# Designing a nanobody against a DUF2226 protein

The target is a DUF2226 domain-containing protein from Syntrophoarchaeum: MEIDAYRMAGGKLLLTIGRLNIELEEEYANELRKQLEMTEWLEGLLELDEERLDDFREDMLVLITTESEIEMAPREKGLATQFMKGEYTKATLKNILELGMRADIDATRRIVSKYLS

The starting nanobody, numbered sequentially rather than by an antibody scheme: QVKLEESGGGLVQAGGSLRLSCAASGRTDGILFMGWFRQTPGKERELVAAIFWRSGRTHYADSVKGRFTISRDNAKSTVYLQMNSLKPEDTAVYYCAALDLEEFEFYWGPGTQVTVSS

The two are predicted to dock like this:
Amino acid sequence: MEIDAYRMAGGKLLLTIGRLNIELEEEYANELRKQLEMTEWLEGLLELDEERLDDFREDMLVLITTESEIEMAPREKGLATQFMKGEYTKATLKNILELGMRADIDATRRIVSKYLS
Amino acid sequence: QVKLEESGGGLVQAGGSLRLSCAASGRTDGILFMGWFRQTPGKERELVAAIFWRSGRTHYADSVKGRFTISRDNAKSTVYLQMNSLKPEDTAVYYCAALDLEEFEFYWGPGTQVTVSS
């Protein structure tokens, strides 16, 4: 089974999966790109040693608390607290990336790229 | 609950130096980092410098790198901001801040005025 993707006019994305054709409007295409990027980031971050993750934690803390004013739902705050205590799981890392992207996606990319590559 | 008190502000000529102090009292065992923000009338507060409580790692705004140094005395729950080579654009109210782990919220000091004349 083949999967192909084509850029189209107006920011649309055409996905072909075998005989199935799915046309994504720009908003959904952009969201898919963000989710794929975050998945790759998560895989890389989960392979870092604890010292590198501690530094990443501090950079993200500065971003989400001092360089932006984002609101956290109770679950998001709980996961962020676990992250700040050094619990580096898929859930805590995904949560902190989502908070960072909500605050400033370009800043989040810059921080992540500092630790991956 | 954490209480913060700043000191050390004042009037200084461009090129001069000031040293700010901030003492934390109360329940300080949950502090993630302490630092300094500054604010001019009509603008939002901006982070100037922060120091992480456990690691000692520091963070600076680009506009103050190389001129300002943040340090700490964990035994006294006190942070210091050494401000060198001051410029008129550094004129602002400087607020000490501490970020608490439990709430992810800042405790703020009352602020101290720093005025740099040309």
């Amino acid at each position: 089974m083949e999967i192909d993707a084509y850029r189209m006019a107006g920011g649309k994305l055409l996905l072909t999966i075998g005989r199935l054709n799915i046309e994504l409007e720009e908003e959904y295409a952009n969201e898919l790109r963000k989710q794929l990027e975050m998945t790759e980031w998560l895989e890389g971050l989960l392979e870092l040693d604890e010292e590198r993750l501690d530094d990443f934690r501090e950079d993200m803390l500065v971003l989400i608390t001092t360089e932006s004013e984002i609101e956290m739902a109770p679950r998001e705050k709980g996961l962020a607290t676990q992250f700040m205590k050094g619990e580096y799981t898929k859930a805590t890392l995904k949560n902190i990336l989502e908070l960072g992207m909500r605050a400033d996606i370009d800043a989040t990319r810059r921080i992540v790229s500092k630790y991956l590559s | 609950q954490v209480k913060l008190e700043e000191s050390g502000g004042g009037l200084v000529q461009a090129g001069g130096s000031l040293r700010l102090s901030c003492a934390a009292s109360g329940r300080t065992d949950g502090i993630l980092f302490m630092g300094w923000f500054r604010q001019t009338p009509g603008k939002e507060r901006e982070l100037v410098a922060a120091i992480f409580w456990r690691s000692g790692r520091t963070h600076y705004a680009d506009s103050v790198k190389g001129r300002f140094t943040i340090s700490r005395d964990n035994a006294k729950s006190t942070v210091y901001l050494q401000m060198n080579s001051l410029k008129p654009e550094d004129t602002a109210v400087y607020y000490c801040a501490a970020l608490d782990l439990e709430e992810f919220e800042f405790y703020w000091g009352p602020g101290t005025q720093v005025t740099v004349s040309s």

All structures and outcomes here are computed predictions, and none has been measured in the lab.

Step 1. The starting design is our reference, and p.Phe104Val changes a CDR3 residue that rests against the target's Leu61, Met72, Ala80, Thr81 and Met84. Predicted binding is reduced, and the model cannot place the nanobody reliably. In this setting, valine may cover too little of that largely hydrophobic patch.

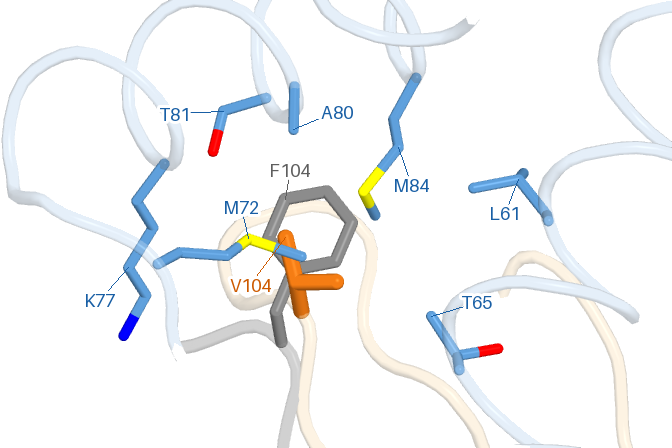
Mutation p.Phe104Val near target Leu61, Met72 and Met84, with the old side chain gray, the new one orange and target residues blue. Only one of the repeated predictions is pictured each time, with dashes for its possible hydrogen bonds; the description keeps to bonds found in a majority of the models.

Step 2. With p.Phe104His, a different ring faces the same patch. The modelled interaction gets weaker, leaving no dependable binding geometry. Histidine is more polar than phenylalanine, which probably suits the target's methionines and leucine poorly.

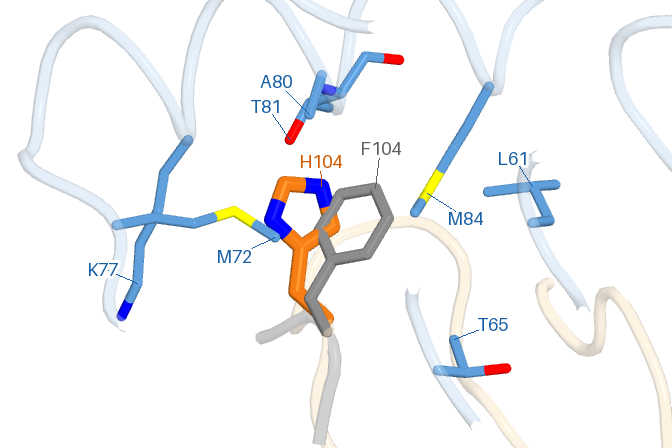
Mutation p.Phe104His near target Met72, Ala80 and Met84.

Step 3. Also in CDR3, p.Leu99Val shortens a side chain lying against the target's helical Leu61 and Thr65. This is predicted to destabilize the complex. The new contacts are uncertain, but valine may lack the reach to meet the helix.

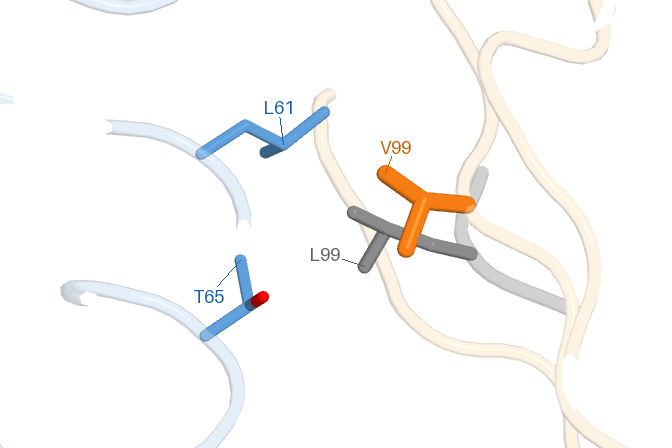
Mutation p.Leu99Val beside target Leu61 and Thr65.

Step 4. In CDR2, p.Ser55His replaces a serine that hydrogen-bonds to the target's Glu58. Predicted binding is reduced, with no clear docking arrangement. Histidine can also donate a hydrogen bond, but its bulk may not fit where the small hydroxyl does.

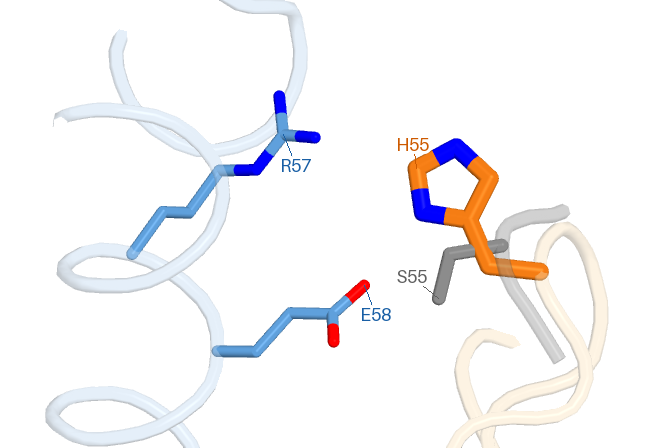
Mutation p.Ser55His beside target Arg57 and Glu58.

Step 5. Two mutations arrive together: p.Phe33Gly removes a CDR1 ring touching the target's Leu61, and p.Leu101Pro replaces a CDR3 leucine touching its Thr81, Met84 and Lys85. Predicted binding is essentially unchanged, so the reference stays. Gly33 makes no stable contact and Pro101 keeps only Met84, while the binder's Phe37 loses target Thr66 and its Phe104 loses target Thr81. The contacts don't explain why these losses cost so little.

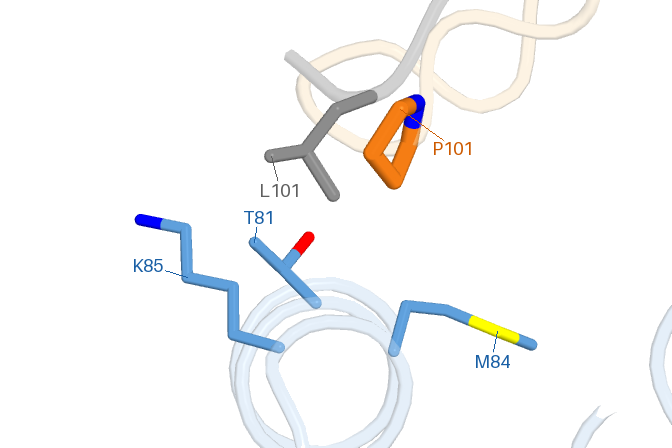
Mutation p.Leu101Pro beside target Thr81, Met84 and Lys85.

Step 6. Next, p.Leu99Arg puts a long, charged side chain where leucine meets the target's Leu61 and Thr65. The modelled interaction weakens and the nanobody's placement becomes uncertain. Burying a charge against these uncharged residues is probably costly.

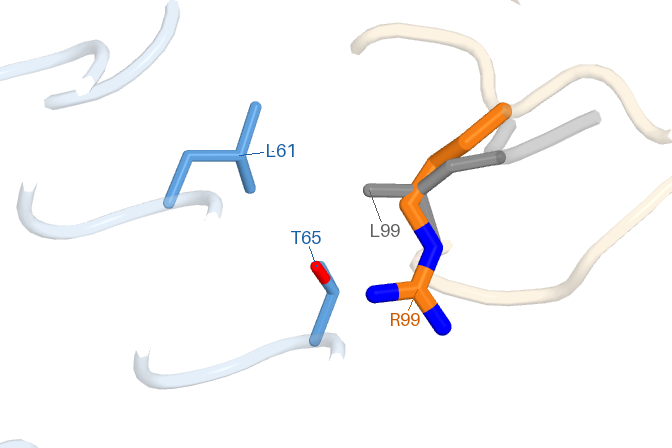
Mutation p.Leu99Arg beside target Leu61 and Thr65.

Step 7. The mutation p.Phe52Trp enlarges a CDR2 ring that sits on the target's Glu58, Leu61 and Val62. It is predicted to destabilize the complex, and no trustworthy structure emerges. Tryptophan may be too large for this stretch of helix.

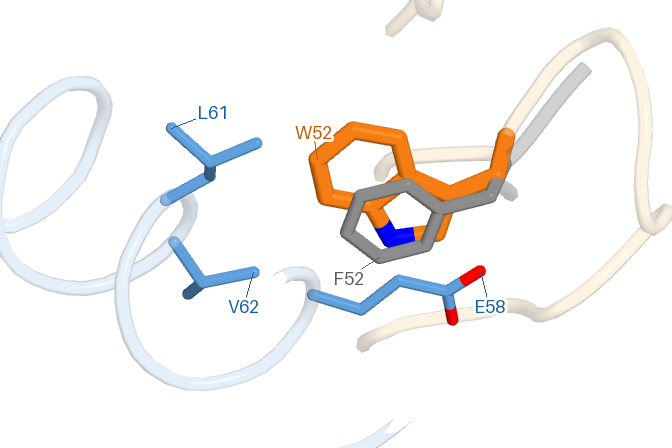
Mutation p.Phe52Trp beside target Glu58, Leu61 and Val62.

Step 8. Back in CDR3, p.Phe104Ser swaps the ring on the target's Met72, Ala80 and Met84 patch for a small hydroxyl. Predicted binding is reduced, without a settled orientation. Serine likely offers too little nonpolar surface.

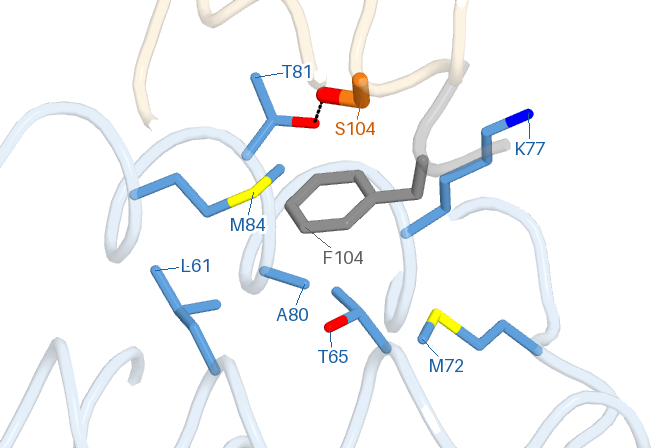
Mutation p.Phe104Ser near target Met72, Ala80 and Met84.

Step 9. Further along CDR3, p.Phe106Gly deletes a side chain that leans on the target's Thr65. The modelled interaction gets weaker, and the contacts cannot be read with confidence. Glycine may both remove packing and loosen the loop.

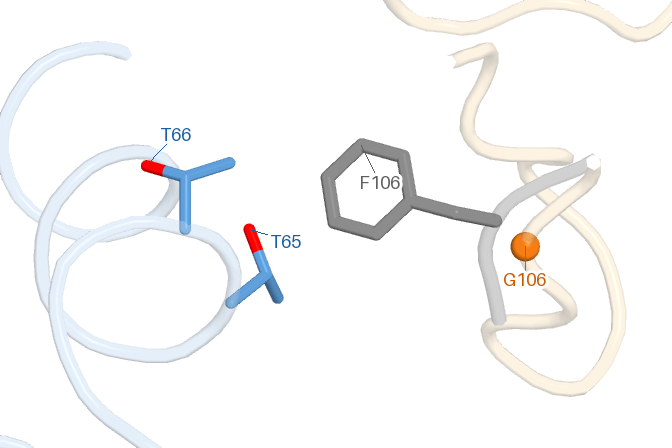
Mutation p.Phe106Gly beside target Thr65 and Thr66.

Step 10. In CDR2, p.His59Arg replaces a histidine touching the target's Val62. Predicted binding stays about the same, and the reference is kept. Arg59 retains Val62 and forms a salt bridge with target Asp59. The binder's Glu103 also pairs with target Lys77, and its Leu101 backbone hydrogen-bonds to target Thr81. These gains may be offset because its Phe106 leaves target Thr65 and its Arg54 approaches the target's like-charged Arg57.

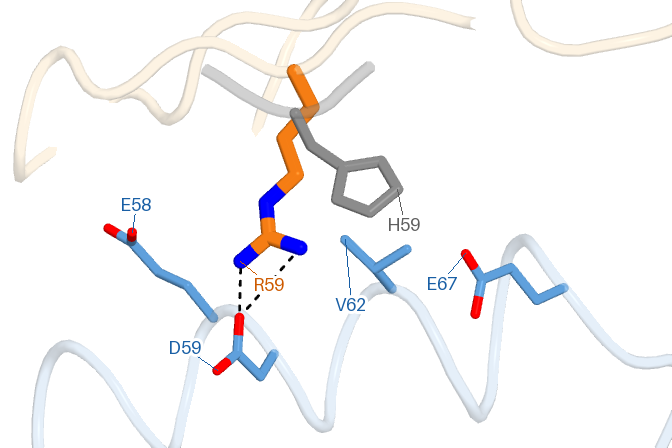
Mutation p.His59Arg beside target Glu58, Asp59 and Val62.

Step 11. Here p.Phe33Leu changes the CDR1 contact with target Leu61, while p.Phe104Asp changes the ring on the methionine patch. Together they are predicted to destabilize the complex, which has no reliable model. A charge on a hydrophobic patch is a plausible cause, though the two effects cannot be separated.

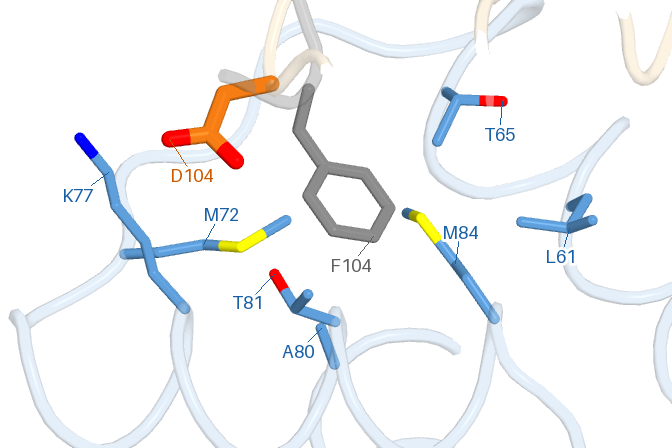
Mutation p.Phe104Asp near target Leu61, Met72 and Met84.

Step 12. The pair p.Phe52Thr and p.Glu103Tyr replaces the ring on target Glu58, Leu61 and Val62, and a CDR3 glutamate that only grazes target Lys77. Predicted binding is reduced, and the binding mode is unclear. Lost ring packing could account for this, but either mutation may contribute.

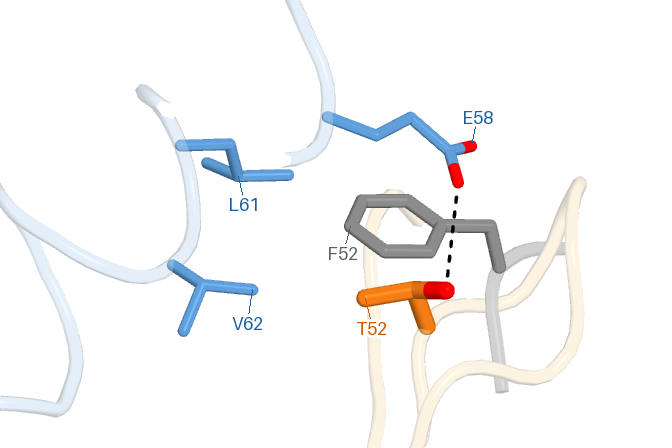
Mutation p.Phe52Thr beside target Glu58, Leu61 and Val62.

Step 13. Now p.Phe33Tyr adds a hydroxyl to the ring touching target Leu61, and p.Phe106Leu trims the residue on target Thr65. The modelled interaction gets stronger, and this design becomes the reference. Tyr33 hydrogen-bonds to Thr65, which Leu106 only brushes. The binder's Phe104 trades target Thr81 for Ile64 and Thr65, its Arg57 hydrogen-bonds to target Tyr115, and its Leu32 leaves target Leu61. Pairing the tyrosine and threonine hydroxyls may help, but neither mutation is tested alone.

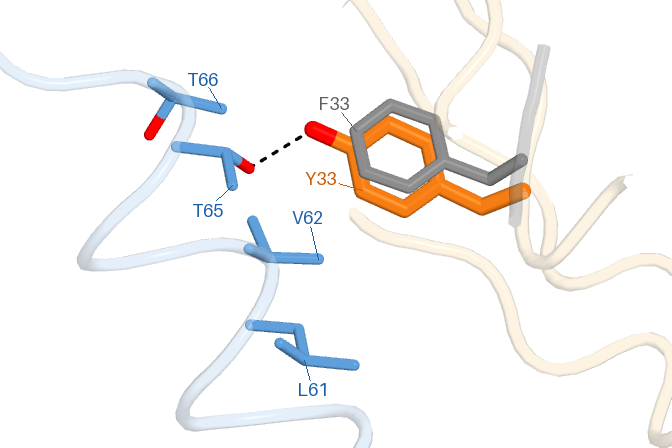
Mutation p.Phe33Tyr beside target Leu61, Val62 and Thr65.

Step 14. The mutation p.Arg57Tyr removes a CDR2 arginine that forms salt bridges with the target's Asp55, Glu58 and Asp59 and hydrogen-bonds to its Tyr115 and Asp55 backbone. Alongside it, p.Phe104Gly strips the ring from the hydrophobic patch. Predicted binding is sharply reduced, with no credible docked structure. Losing charge pairing and packing at once is the likely reason, in unknown proportions.

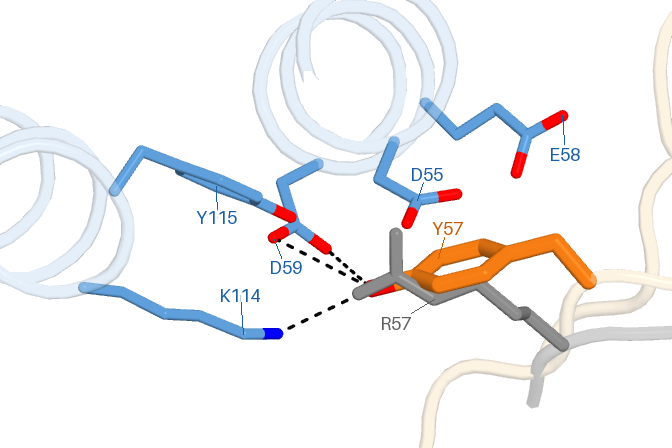
Mutation p.Arg57Tyr beside target Asp55, Glu58 and Asp59.

Step 15. On its own, p.Phe52Ser takes the ring off the target's Glu58, Leu61 and Val62. The modelled interaction gets much weaker, and the nanobody has no well-defined position. The ring probably supplies packing that a small polar residue cannot replace.

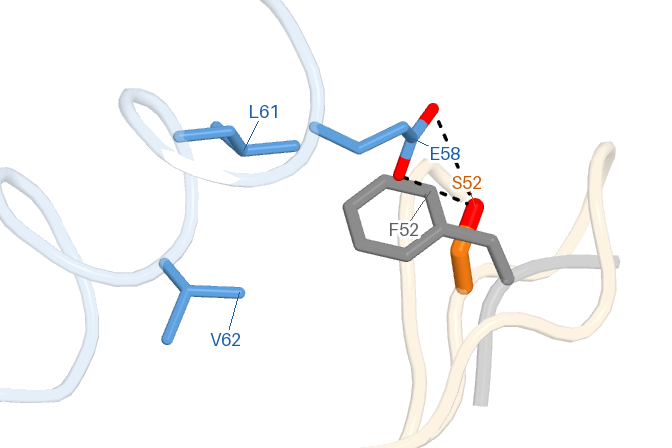
Mutation p.Phe52Ser beside target Glu58, Leu61 and Val62.

Step 16. We revisit p.Phe104Val, now with the ring touching target Leu61, Ile64, Thr65, Met72, Ala80 and Met84. It is predicted to stabilize the complex and joins the reference. Val104 keeps Met72, Ala80 and Met84, and the binder's Leu106 settles onto Thr65. Meanwhile, its Arg57 loses target Tyr115, its Leu101 loses target Met84, and its Glu44 nears the target's like-charged Glu69. The contacts don't fully explain the reversal from step 1, but Tyr33 and Leu106 may seat CDR3 so that a smaller hydrophobic residue fits.

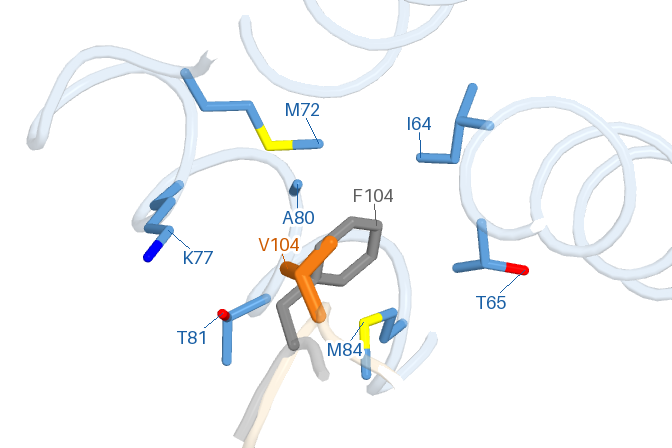
Mutation p.Phe104Val near target Met72, Ala80 and Met84.

Step 17. With p.Val104Ser, the residue on target Met72, Ala80 and Met84 becomes smaller and polar. Predicted binding is reduced, so valine stays. Ser104 merely skims target Met72, Lys77, Thr81 and Met84. The binder's Leu101 regains Met84, but its Tyr33 loses packing against target Val62. The patch still seems to need a nonpolar partner.

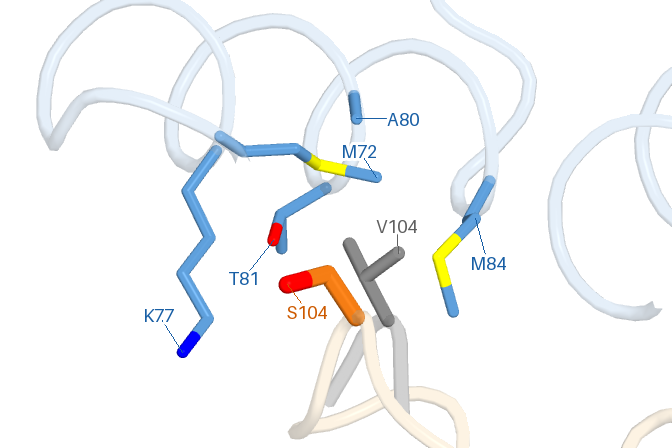
Mutation p.Val104Ser near target Met72, Ala80 and Met84.

Step 18. In CDR3, p.Asp100Val replaces an aspartate that hardly reaches target Met84. The modelled interaction strengthens, and the mutation is carried forward. Val100 is just as peripheral, but the neighboring Leu101 returns to Met84. The benefit may be indirect, through loop shape or removal of a charge near a hydrophobic surface.

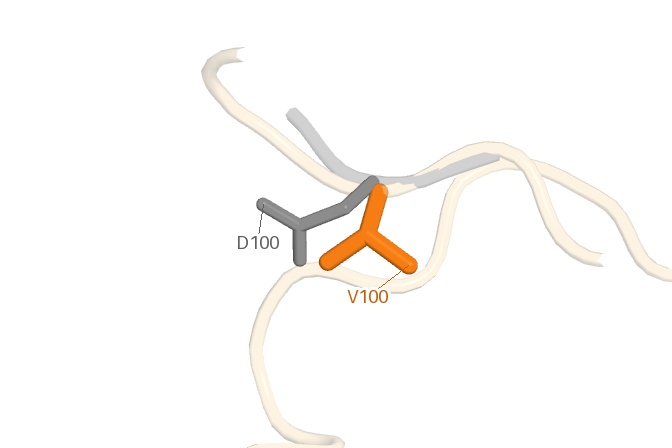
Mutation p.Asp100Val, with no target residue close enough to be drawn.

Step 19. The mutation p.Phe52Tyr adds a hydroxyl to the ring now resting on target Glu58 and Val62. This is predicted to destabilize the complex, so phenylalanine stays. Tyr52 keeps both contacts, but the binder's His59 loses Val62. The hydroxyl may crowd its surroundings without gaining a hydrogen bond to the target.

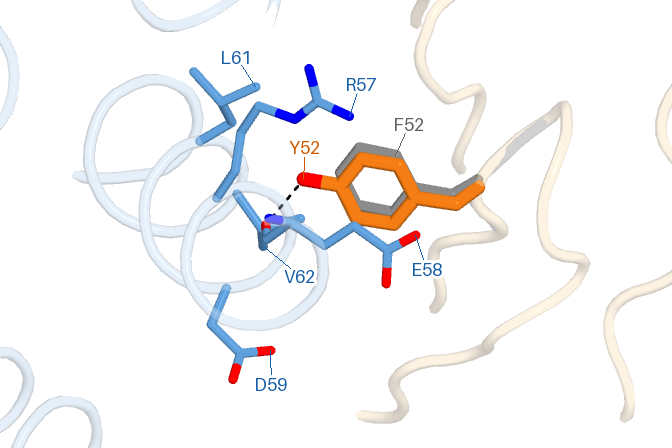
Mutation p.Phe52Tyr beside target Glu58, Leu61 and Val62.

The best design comes from step 18 and carries p.Phe33Tyr, p.Asp100Val, p.Phe104Val and p.Phe106Leu. Its predicted binding is much improved over the start, with moderate confidence in the modelled interface.

Its sequence is: QVKLEESGGGLVQAGGSLRLSCAASGRTDGILYMGWFRQTPGKERELVAAIFWRSGRTHYADSVKGRFTISRDNAKSTVYLQMNSLKPEDTAVYYCAALVLEEVELYWGPGTQVTVSS

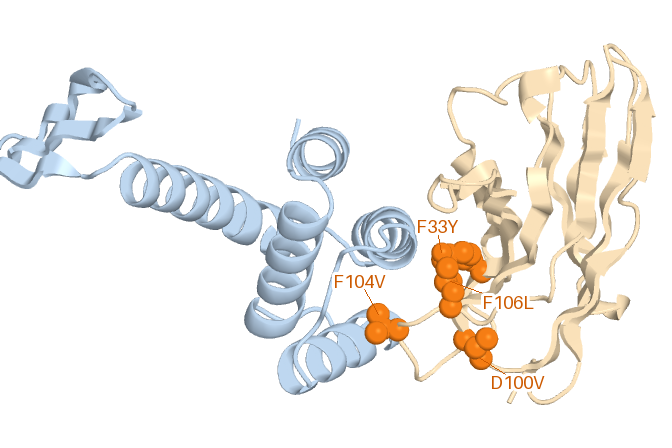
The final complex, with the target pale blue, the binder pale orange and side chains that differ from the start as orange spheres.

What does this target want? Along its helix from Asp55 to Thr66, the predictions favor a mix of charge pairing and closely fitted packing. The binder's Arg57 meets the acidic Asp55, Glu58 and Asp59, and its small Ser55 hydrogen-bonds to Glu58. Binder Phe52 covers Glu58 and Val62, and is preferred over larger or more polar replacements. Binder Leu99 suits Leu61 and Thr65 better than a shorter or charged residue. Tyr33 and Leu106, favored as a pair, also meet Thr65, while framework Phe37 and Leu47 cover Thr66.

At the target's Met72 and Met84, the predictions favor nonpolar CDR3 side chains, with Leu101 on Met84, valine at 100 nearby, and a hydrophobic residue at 104. The binder's Glu102 and Glu105 pair with target Lys85 and Lys77, though their contribution is untested. Avoid polar residues at 104 and glycine at 106, and judge size in context: valine at 104 is favored only once Tyr33 and Leu106 are in place.